Side-chain choices for a minibinder against a Chitinophaga ArsR-type protein

This site asked a binder to cover exposed hydrophobic side chains while also accommodating the charged groups and loop backbone around them, which are costly to take out of water. The target was an HTH arsR-type domain-containing protein from an unclassified Chitinophaga, and the binder was a helical miniprotein of 81 residues. All structures and outcomes here came from computation, not from measurement.

Target sequence: MRQPDPFQAIADPGRREILFLLSKEKLSMNALAENFDISRPAVSKHVKILYEAGLIMITEQGRERYCELSAGI

Starting binder: SVEELEKEIEELLKELDPPEAQIARAVARALLRRYGDPLSERSLKKIRNAIKFLVNVFKNNKDPEVISKKLDAKAEEFRSQ

Co-folded model of the target and the binder:
């Protein structure tokens, strides 16, 4: 199955900033999006790329979807 | 072994500022997850060299655009090995 390569996923500076924010705490999609000037659908697209590359996990908690760095192996 | 590789990786990450180290650690985990079944000496070497490259890119470059270009080039090279 072809998935985004981790290097391709982190090549974008915006995606690197997302990972930096998540290194400090898990954040909901809304909280994460508030750190950027781009639209929420654009942030969601970045998150999907990071998720498919295996760099983040997404969990549902109530109505919110939370993002966090992937735990170890 | 995976433990030996993880020890080597953590040593390499000491060269980086914390944000970059955490990104590189996440990349290492993703590579192990993707290539660690079945795990082989060839796979371990590939992962180790990839992380060495990533560490060098972060250590030697601070311009986000230069970093992006180097990572894009590596992504093409890594997939075509």

Every mutation was in the binder, and each variant was compared with its parent, the best design up to that point.

Glu65 to Gln with Arg79 to Glu left the binder on par with the parent in predicted binding to the target. Both sat in helix 4. Gln65 merely brushed target Pro13, while Glu79 put a negative charge near target Asp5, which the arginine had only grazed. Any repulsion was apparently tolerated, and the starting design remained the parent.

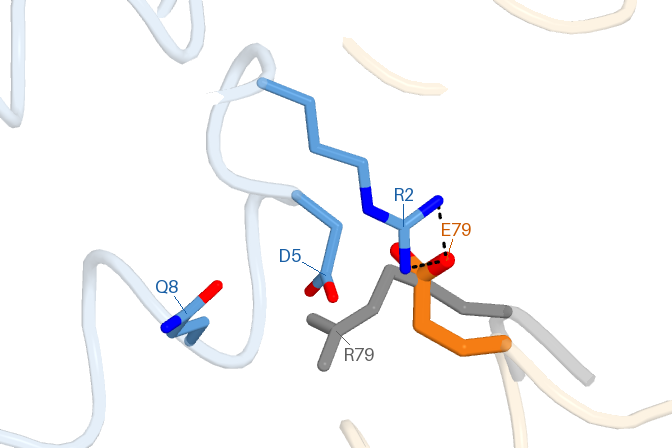
Arg79 to Glu near target Arg2, Asp5 and Gln8, with the old side chain gray, the new one orange and target residues blue. Dashes in these pictures mark polar contacts in a single prediction; the discussion ignores those that don't recur across predictions.

The predicted effect of Gln22 to Lys, Ile67 to Arg and Ala75 to Ser was stronger binding. Lys22 in helix 2 stayed against target Ser23 and added a hydrogen bond to its backbone. Ser75 in helix 4 kept alanine's contacts with target Phe7 and Gln8 while hydrogen bonding to target Asp5. Arg67 touched target Arg16 less than isoleucine had. The new hydrogen bonds plausibly helped, though no mutation was isolated, and all three were carried forward.

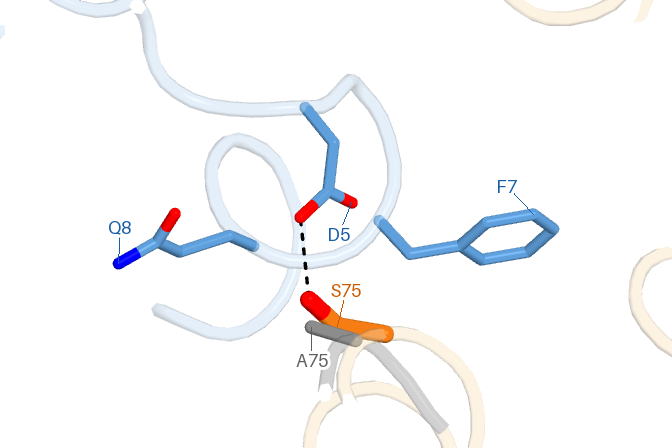
Ala75 to Ser beside target Asp5, Phe7 and Gln8.

With Lys46 to Arg and Leu71 to Phe, the binder was predicted to hold the target more firmly. Position 46 in helix 3 made no lasting target contact either way. Phe71 in helix 4 met the same target residues as leucine (Phe7, Ile10, Ala11 and Arg16), so the larger ring may have filled that mostly nonpolar patch better. This variant became the parent.

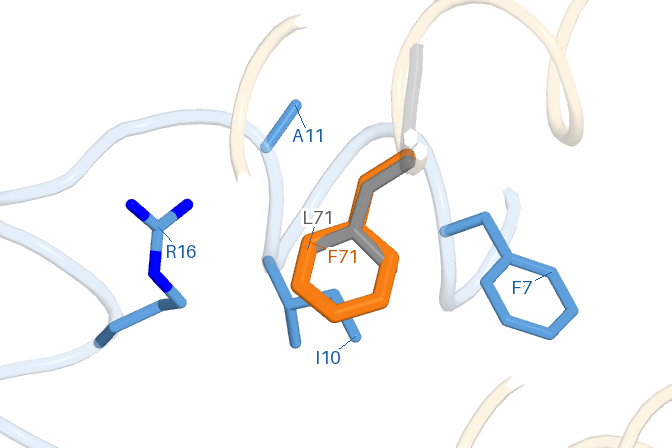
Leu71 to Phe with target Phe7, Ile10, Ala11 and Arg16.

Applied together, Leu32 to Phe, Ala50 to Pro and Asp72 to Pro were predicted to be detrimental to binding. Pro50 still lay against target Phe7, but the other two positions lost faint contacts and the binder shifted. Proline lacks the amide hydrogen that a helix relies on, so strain in helices 3 and 4 was a reasonable suspect.

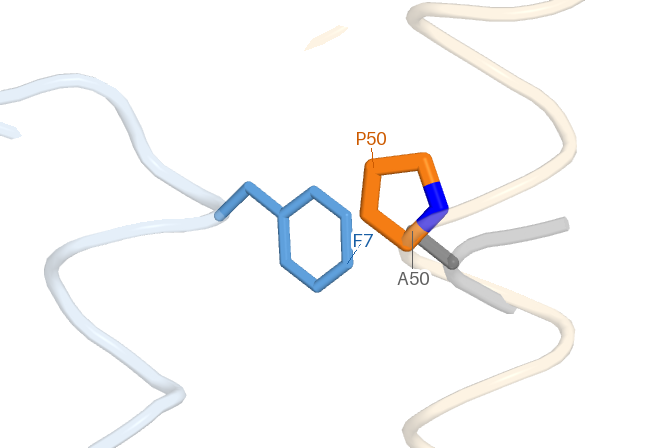
Ala50 to Pro near target Phe7, with the old binder laid onto the new pose.

Arg34 to Phe with Arg79 to Gln was expected to make a far inferior binder. Arg34 in helix 2 had hydrogen bonded to the backbone of target Gln3 and Pro4, whereas the phenyl ring could only rest against target Asp5 and Pro6. Gln79 gave up the salt bridge to target Asp5 that arginine made in this parent, and the binder moved on the target.

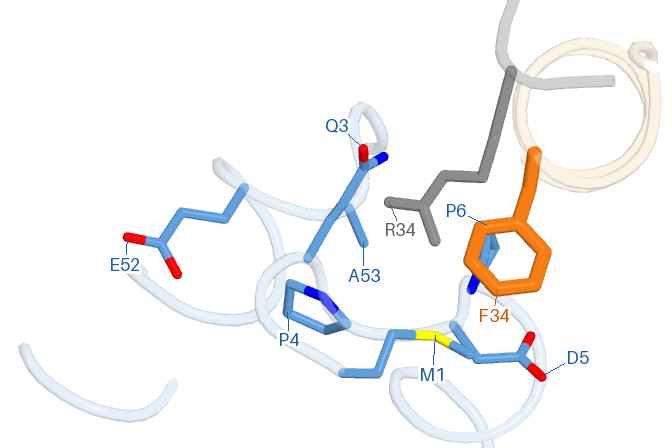
Arg34 to Phe among target Gln3, Pro4, Asp5 and Pro6.

The computed effect of Pro64 to Gln and Arg79 to Trp was much weaker binding. The backbone of binder residue 64 lost its hydrogen bond to target Arg16. Trp79, unable to form the old salt bridge, lay on a different target patch including Ile18, Phe36 and Ile38. Those new contacts came with a displaced binder and evidently did not repay the losses.

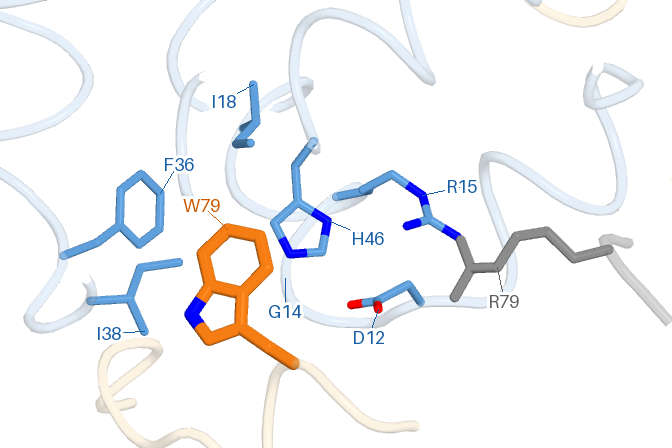
Arg79 to Trp near target Arg15, Ile18, Phe36, Ile38 and His46, with the old binder laid onto the new pose.

With Glu10 to Arg, Ala50 to Gly and Ser68 to Ala, the modelled binder held the target about as firmly, and the parent stayed. Ala68 dropped serine's hydrogen bonds to target Arg16 and the Ala11 backbone, and Gly50 scarcely reached target Phe7. Arg10 in helix 1 settled against target Ile73. Either the lost interactions were worth little or gains elsewhere offset them.

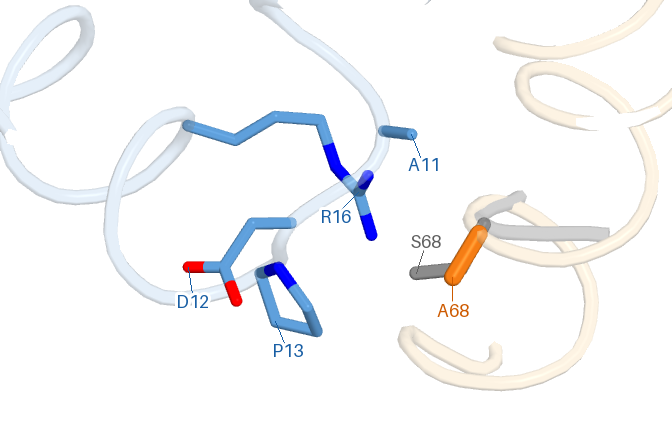
Ser68 to Ala beside target Ala11, Asp12, Pro13 and Arg16.

Glu6 to Met with Ser68 to Phe was predicted to harm binding. Position 6 lost contact with target Ile73, and Phe68 traded serine's hydrogen bonds for a glancing touch on target Glu17 in a shifted pose. Since alanine had been tolerated without those bonds, the ring's bulk seemed a likelier problem than the missing hydroxyl.

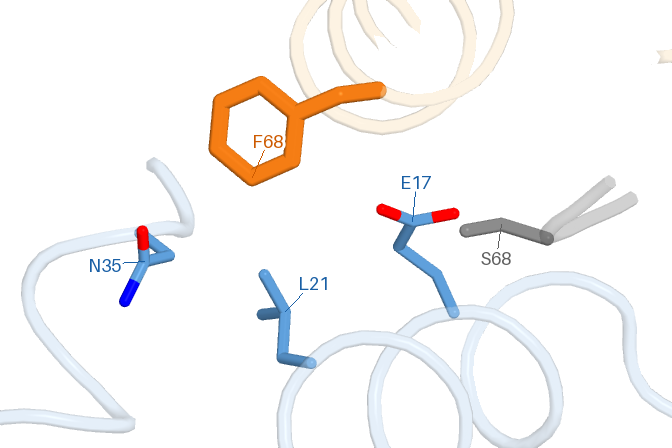
Ser68 to Phe near target Glu17, Leu21 and Asn35, with the old binder laid onto the new pose.

In terms of predicted binding, Tyr35 to Ile with Arg67 to Glu left the design far inferior to the parent. The old side chains had only skimmed target Asp5 and Arg16, respectively, and neither replacement made steady contact. The binder shifted, breaking hydrogen bonds from its Arg34 and Pro64. The small direct losses did not explain so large a drop.

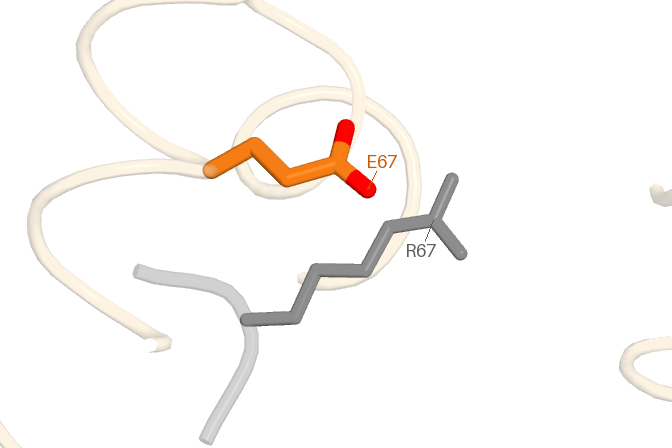
Arg67 to Glu, with the old binder laid onto the new pose and no target residue close enough to draw.

The expected effect of Asp72 to Ala and Phe78 to Trp was stronger binding. Both positions lay in helix 4. Trp78 kept the contact with target Phe7 and extended to target Asp5, while position 72 still only grazed target Ala11. Binder Phe71 lost its own contact with target Phe7. The broader ring and alanine's preference for helices could each have contributed, and both mutations entered the parent.

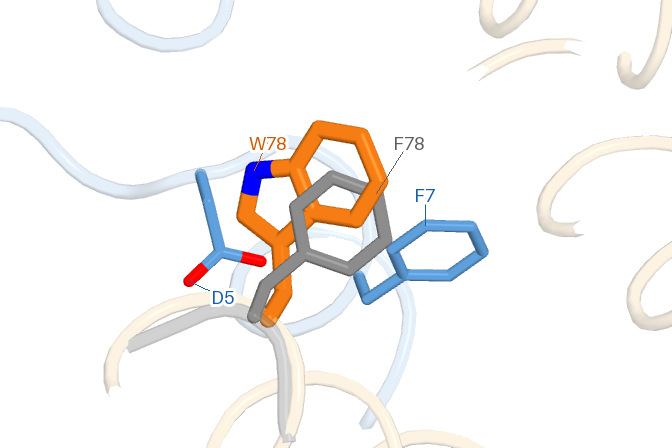
Phe78 to Trp beside target Asp5 and Phe7.

With Lys22 to Gly, Phe71 to Trp and Ala72 to Gly, the binder was expected to hold the target far less firmly. Gly22 let go of target Ser23, and in the altered pose Trp71 left target Ile10, Ala11 and Arg16 for Pro13. The indole may have been too large for that spot, and the glycines may have loosened their helices.

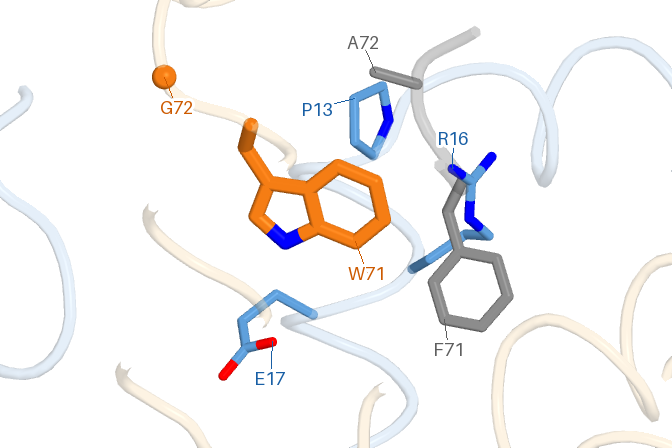
Phe71 to Trp and Ala72 to Gly near target Pro13, Arg16 and Glu17, with the old binder laid onto the new pose.

Arg33 to Val, Ser75 to Val and Arg79 to His were together predicted to be highly detrimental. Val33 lost arginine's hydrogen bond to the target Gly72 backbone and its contact with target Ile73. Val75 kept its packing but could not hydrogen bond to target Asp5, and His79 offered that aspartate a hydrogen bond in place of a salt bridge. Polar losses in two separate regions may have added up.

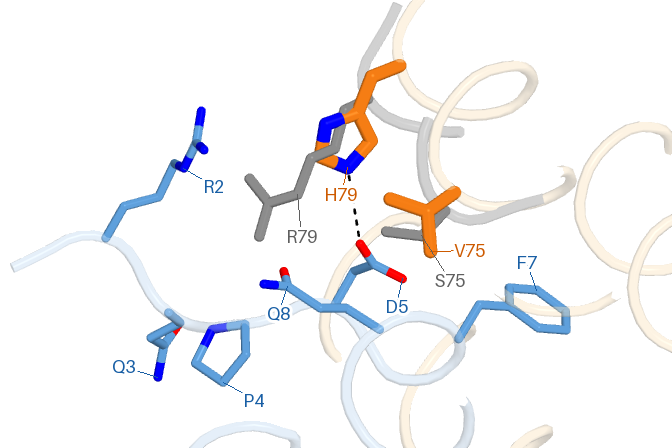
Ser75 to Val and Arg79 to His near target Arg2, Asp5, Phe7 and Gln8.

Tyr35 to Ala, Ala50 to Gly and Arg79 to Lys gave a binder predicted to be on par with the parent, which was retained. Ala35 lost only faint contacts, Gly50 again drew back from target Phe7, and Lys79 hardly reached target Asp5 and Gln8. The salt bridge from position 79 therefore looked dispensable, suggesting that its loss alone had not caused the earlier large drops.

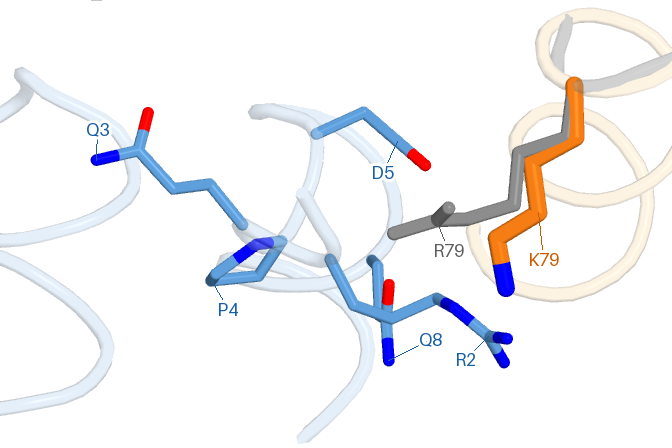
Arg79 to Lys near target Arg2, Asp5 and Gln8.

The predicted effect of Val27 to Ala and Ala50 to Leu was weaker binding. Val27 in helix 2 had nestled against target Ile10 and Leu55, whereas alanine only brushed target Pro6 and Leu55. Leu50 still met target Phe7. An underfilled hydrophobic patch was one plausible cause, and crowding by the leucine was another.

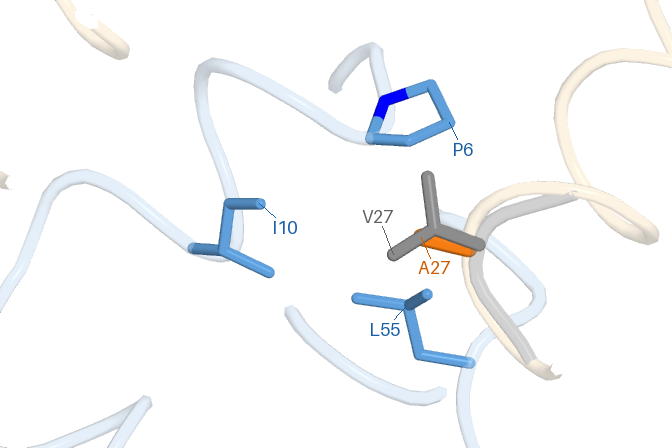
Val27 to Ala facing target Pro6, Ile10 and Leu55.

With Val27 to Ile and Ser68 to Arg, the binder was computed to hold the target about as firmly, so neither was kept. Ile27 preserved valine's contacts with target Ile10 and Leu55. Arg68 exchanged serine's hydrogen bonds for contact with target Pro13, its flexible chain perhaps finding room where the rigid phenyl ring had not.

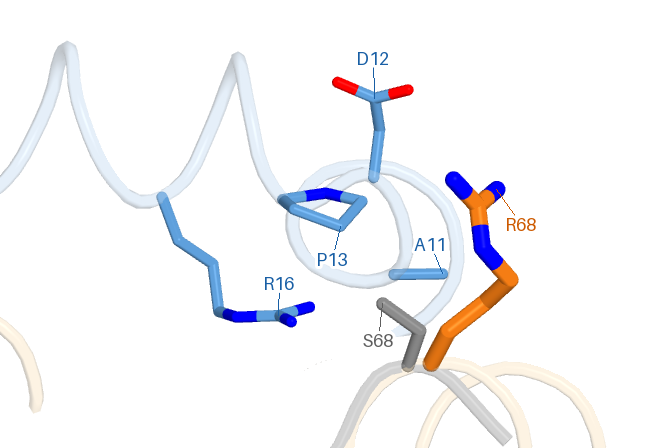
Ser68 to Arg beside target Ala11, Asp12, Pro13 and Arg16.

Val27 to Tyr with Arg34 to Ser was predicted to be detrimental to binding. Tyr27 kept contact with target Ile10 and Leu55 and added Pro6, but binder Leu31 came away from target Phe7. Ser34 touched target Pro4 without arginine's backbone hydrogen bonds. Either an oversized ring or the missing bonds could have been responsible.

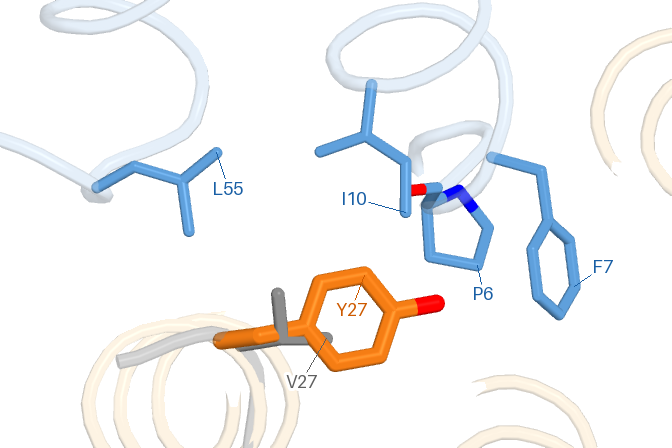
Val27 to Tyr among target Pro6, Phe7, Ile10 and Leu55.

Arg34 to Thr with Leu54 to Phe was expected to make the binder inferior to the parent. Thr34 only grazed target Gln3, apparently too short to bond to that loop. Phe54 in helix 3 engaged target Ile10 more fully than leucine had, but binder Val27 lost that same partner and binder Phe53 lost target Phe7, so the new packing looked like a trade.

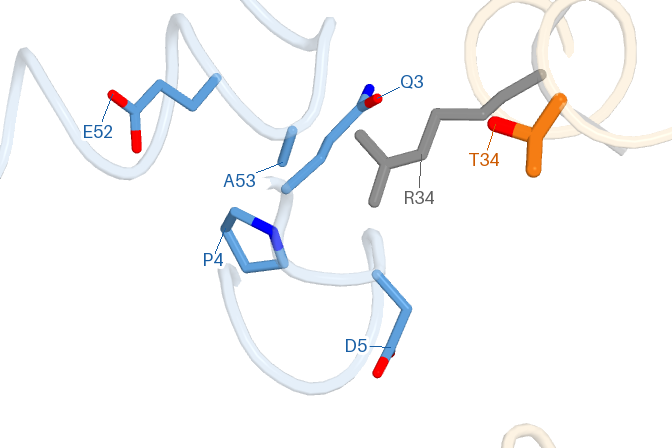
Arg34 to Thr near target Gln3, Pro4 and Asp5.

The modelled effect of Pro19 to Ala, Arg34 to Gln and Phe53 to Ile was much weaker binding. Ala19 still touched target Phe20. Gln34 kept the hydrogen bond to the target backbone at Pro4 but not at Gln3, and Ile53 in helix 3 lost contact with target Phe7. Removing that aromatic pairing may have compounded the change at position 34.

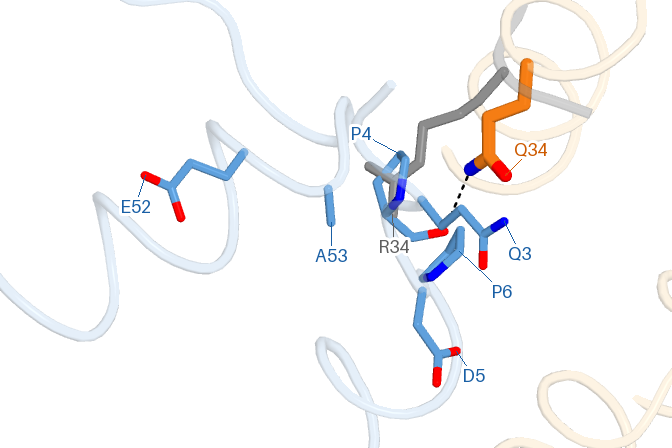
Arg34 to Gln near target Gln3, Pro4, Asp5 and Pro6.

With Ile23 to Trp, Pro64 to Tyr and Arg67 to Gln, the binder was predicted to hold the target far less firmly. Trp23 spread from target Leu19 onto Ile10, Arg16 and Leu69. Tyr64 kept the backbone hydrogen bond to target Arg16 and added contact with target Pro13, and Gln67 also bonded to that arginine. Binder Val27 lost target Ile10, but these mostly richer contacts did not explain the result.

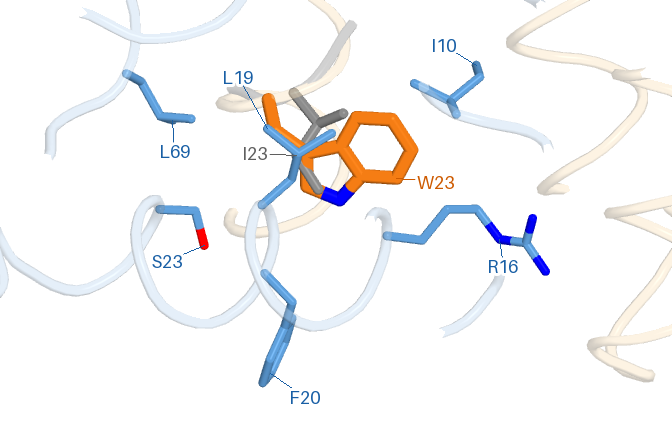
Ile23 to Trp among target Ile10, Arg16, Leu19, Phe20, Ser23 and Leu69.

The best design was thus the variant that introduced Asp72 to Ala and Phe78 to Trp, on top of Gln22 to Lys, Ile67 to Arg, Ala75 to Ser, Lys46 to Arg and Leu71 to Phe. It was predicted to bind far better than the start, with a confidently modelled interface.

Final binder: SVEELEKEIEELLKELDPPEAKIARAVARALLRRYGDPLSERSLKRIRNAIKFLVNVFKNNKDPEVRSKKFAAKSEEWRSQ

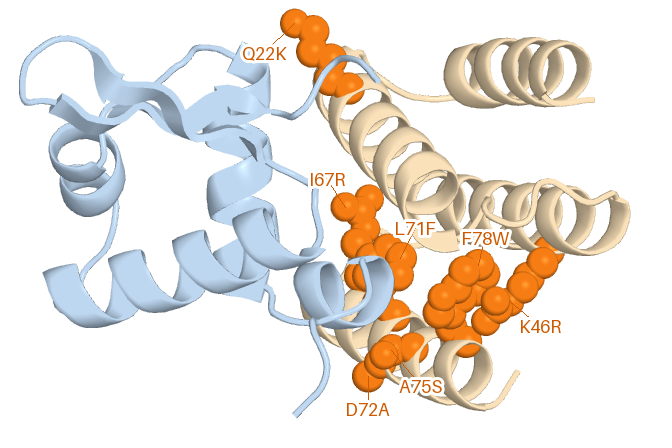
The final complex, with the target pale blue, the binder pale orange and side chains that differ from the start as orange spheres.

The predictions favored a close hydrophobic fit around target Phe7 and Ile10. Binder Leu31, Ala50, Phe53 and Trp78 surrounded the former, while binder Val27 and Phe71 covered the latter. The better designs had valine or isoleucine at binder position 27, a small residue at 50, phenylalanine at 53 and 71, and tryptophan at 78. Because mutations always came in groups, each preference remained an inference.

Around that core, the predictions favored hydrogen bond donors: binder Lys22, Arg33 and Arg34 for exposed target backbone, and binder Ser75 for target Asp5. Arg34 had the strongest case, since every variant replacing it fared worse. There was more freedom at binder position 68, which tolerated alanine or arginine, and at 79, which tolerated lysine or glutamate. The computed results argued against new prolines within helices, against replacing binder Pro64 or Arg67, and against oversized rings at binder positions 23, 27, 68, 71 and 79, even where they added contacts.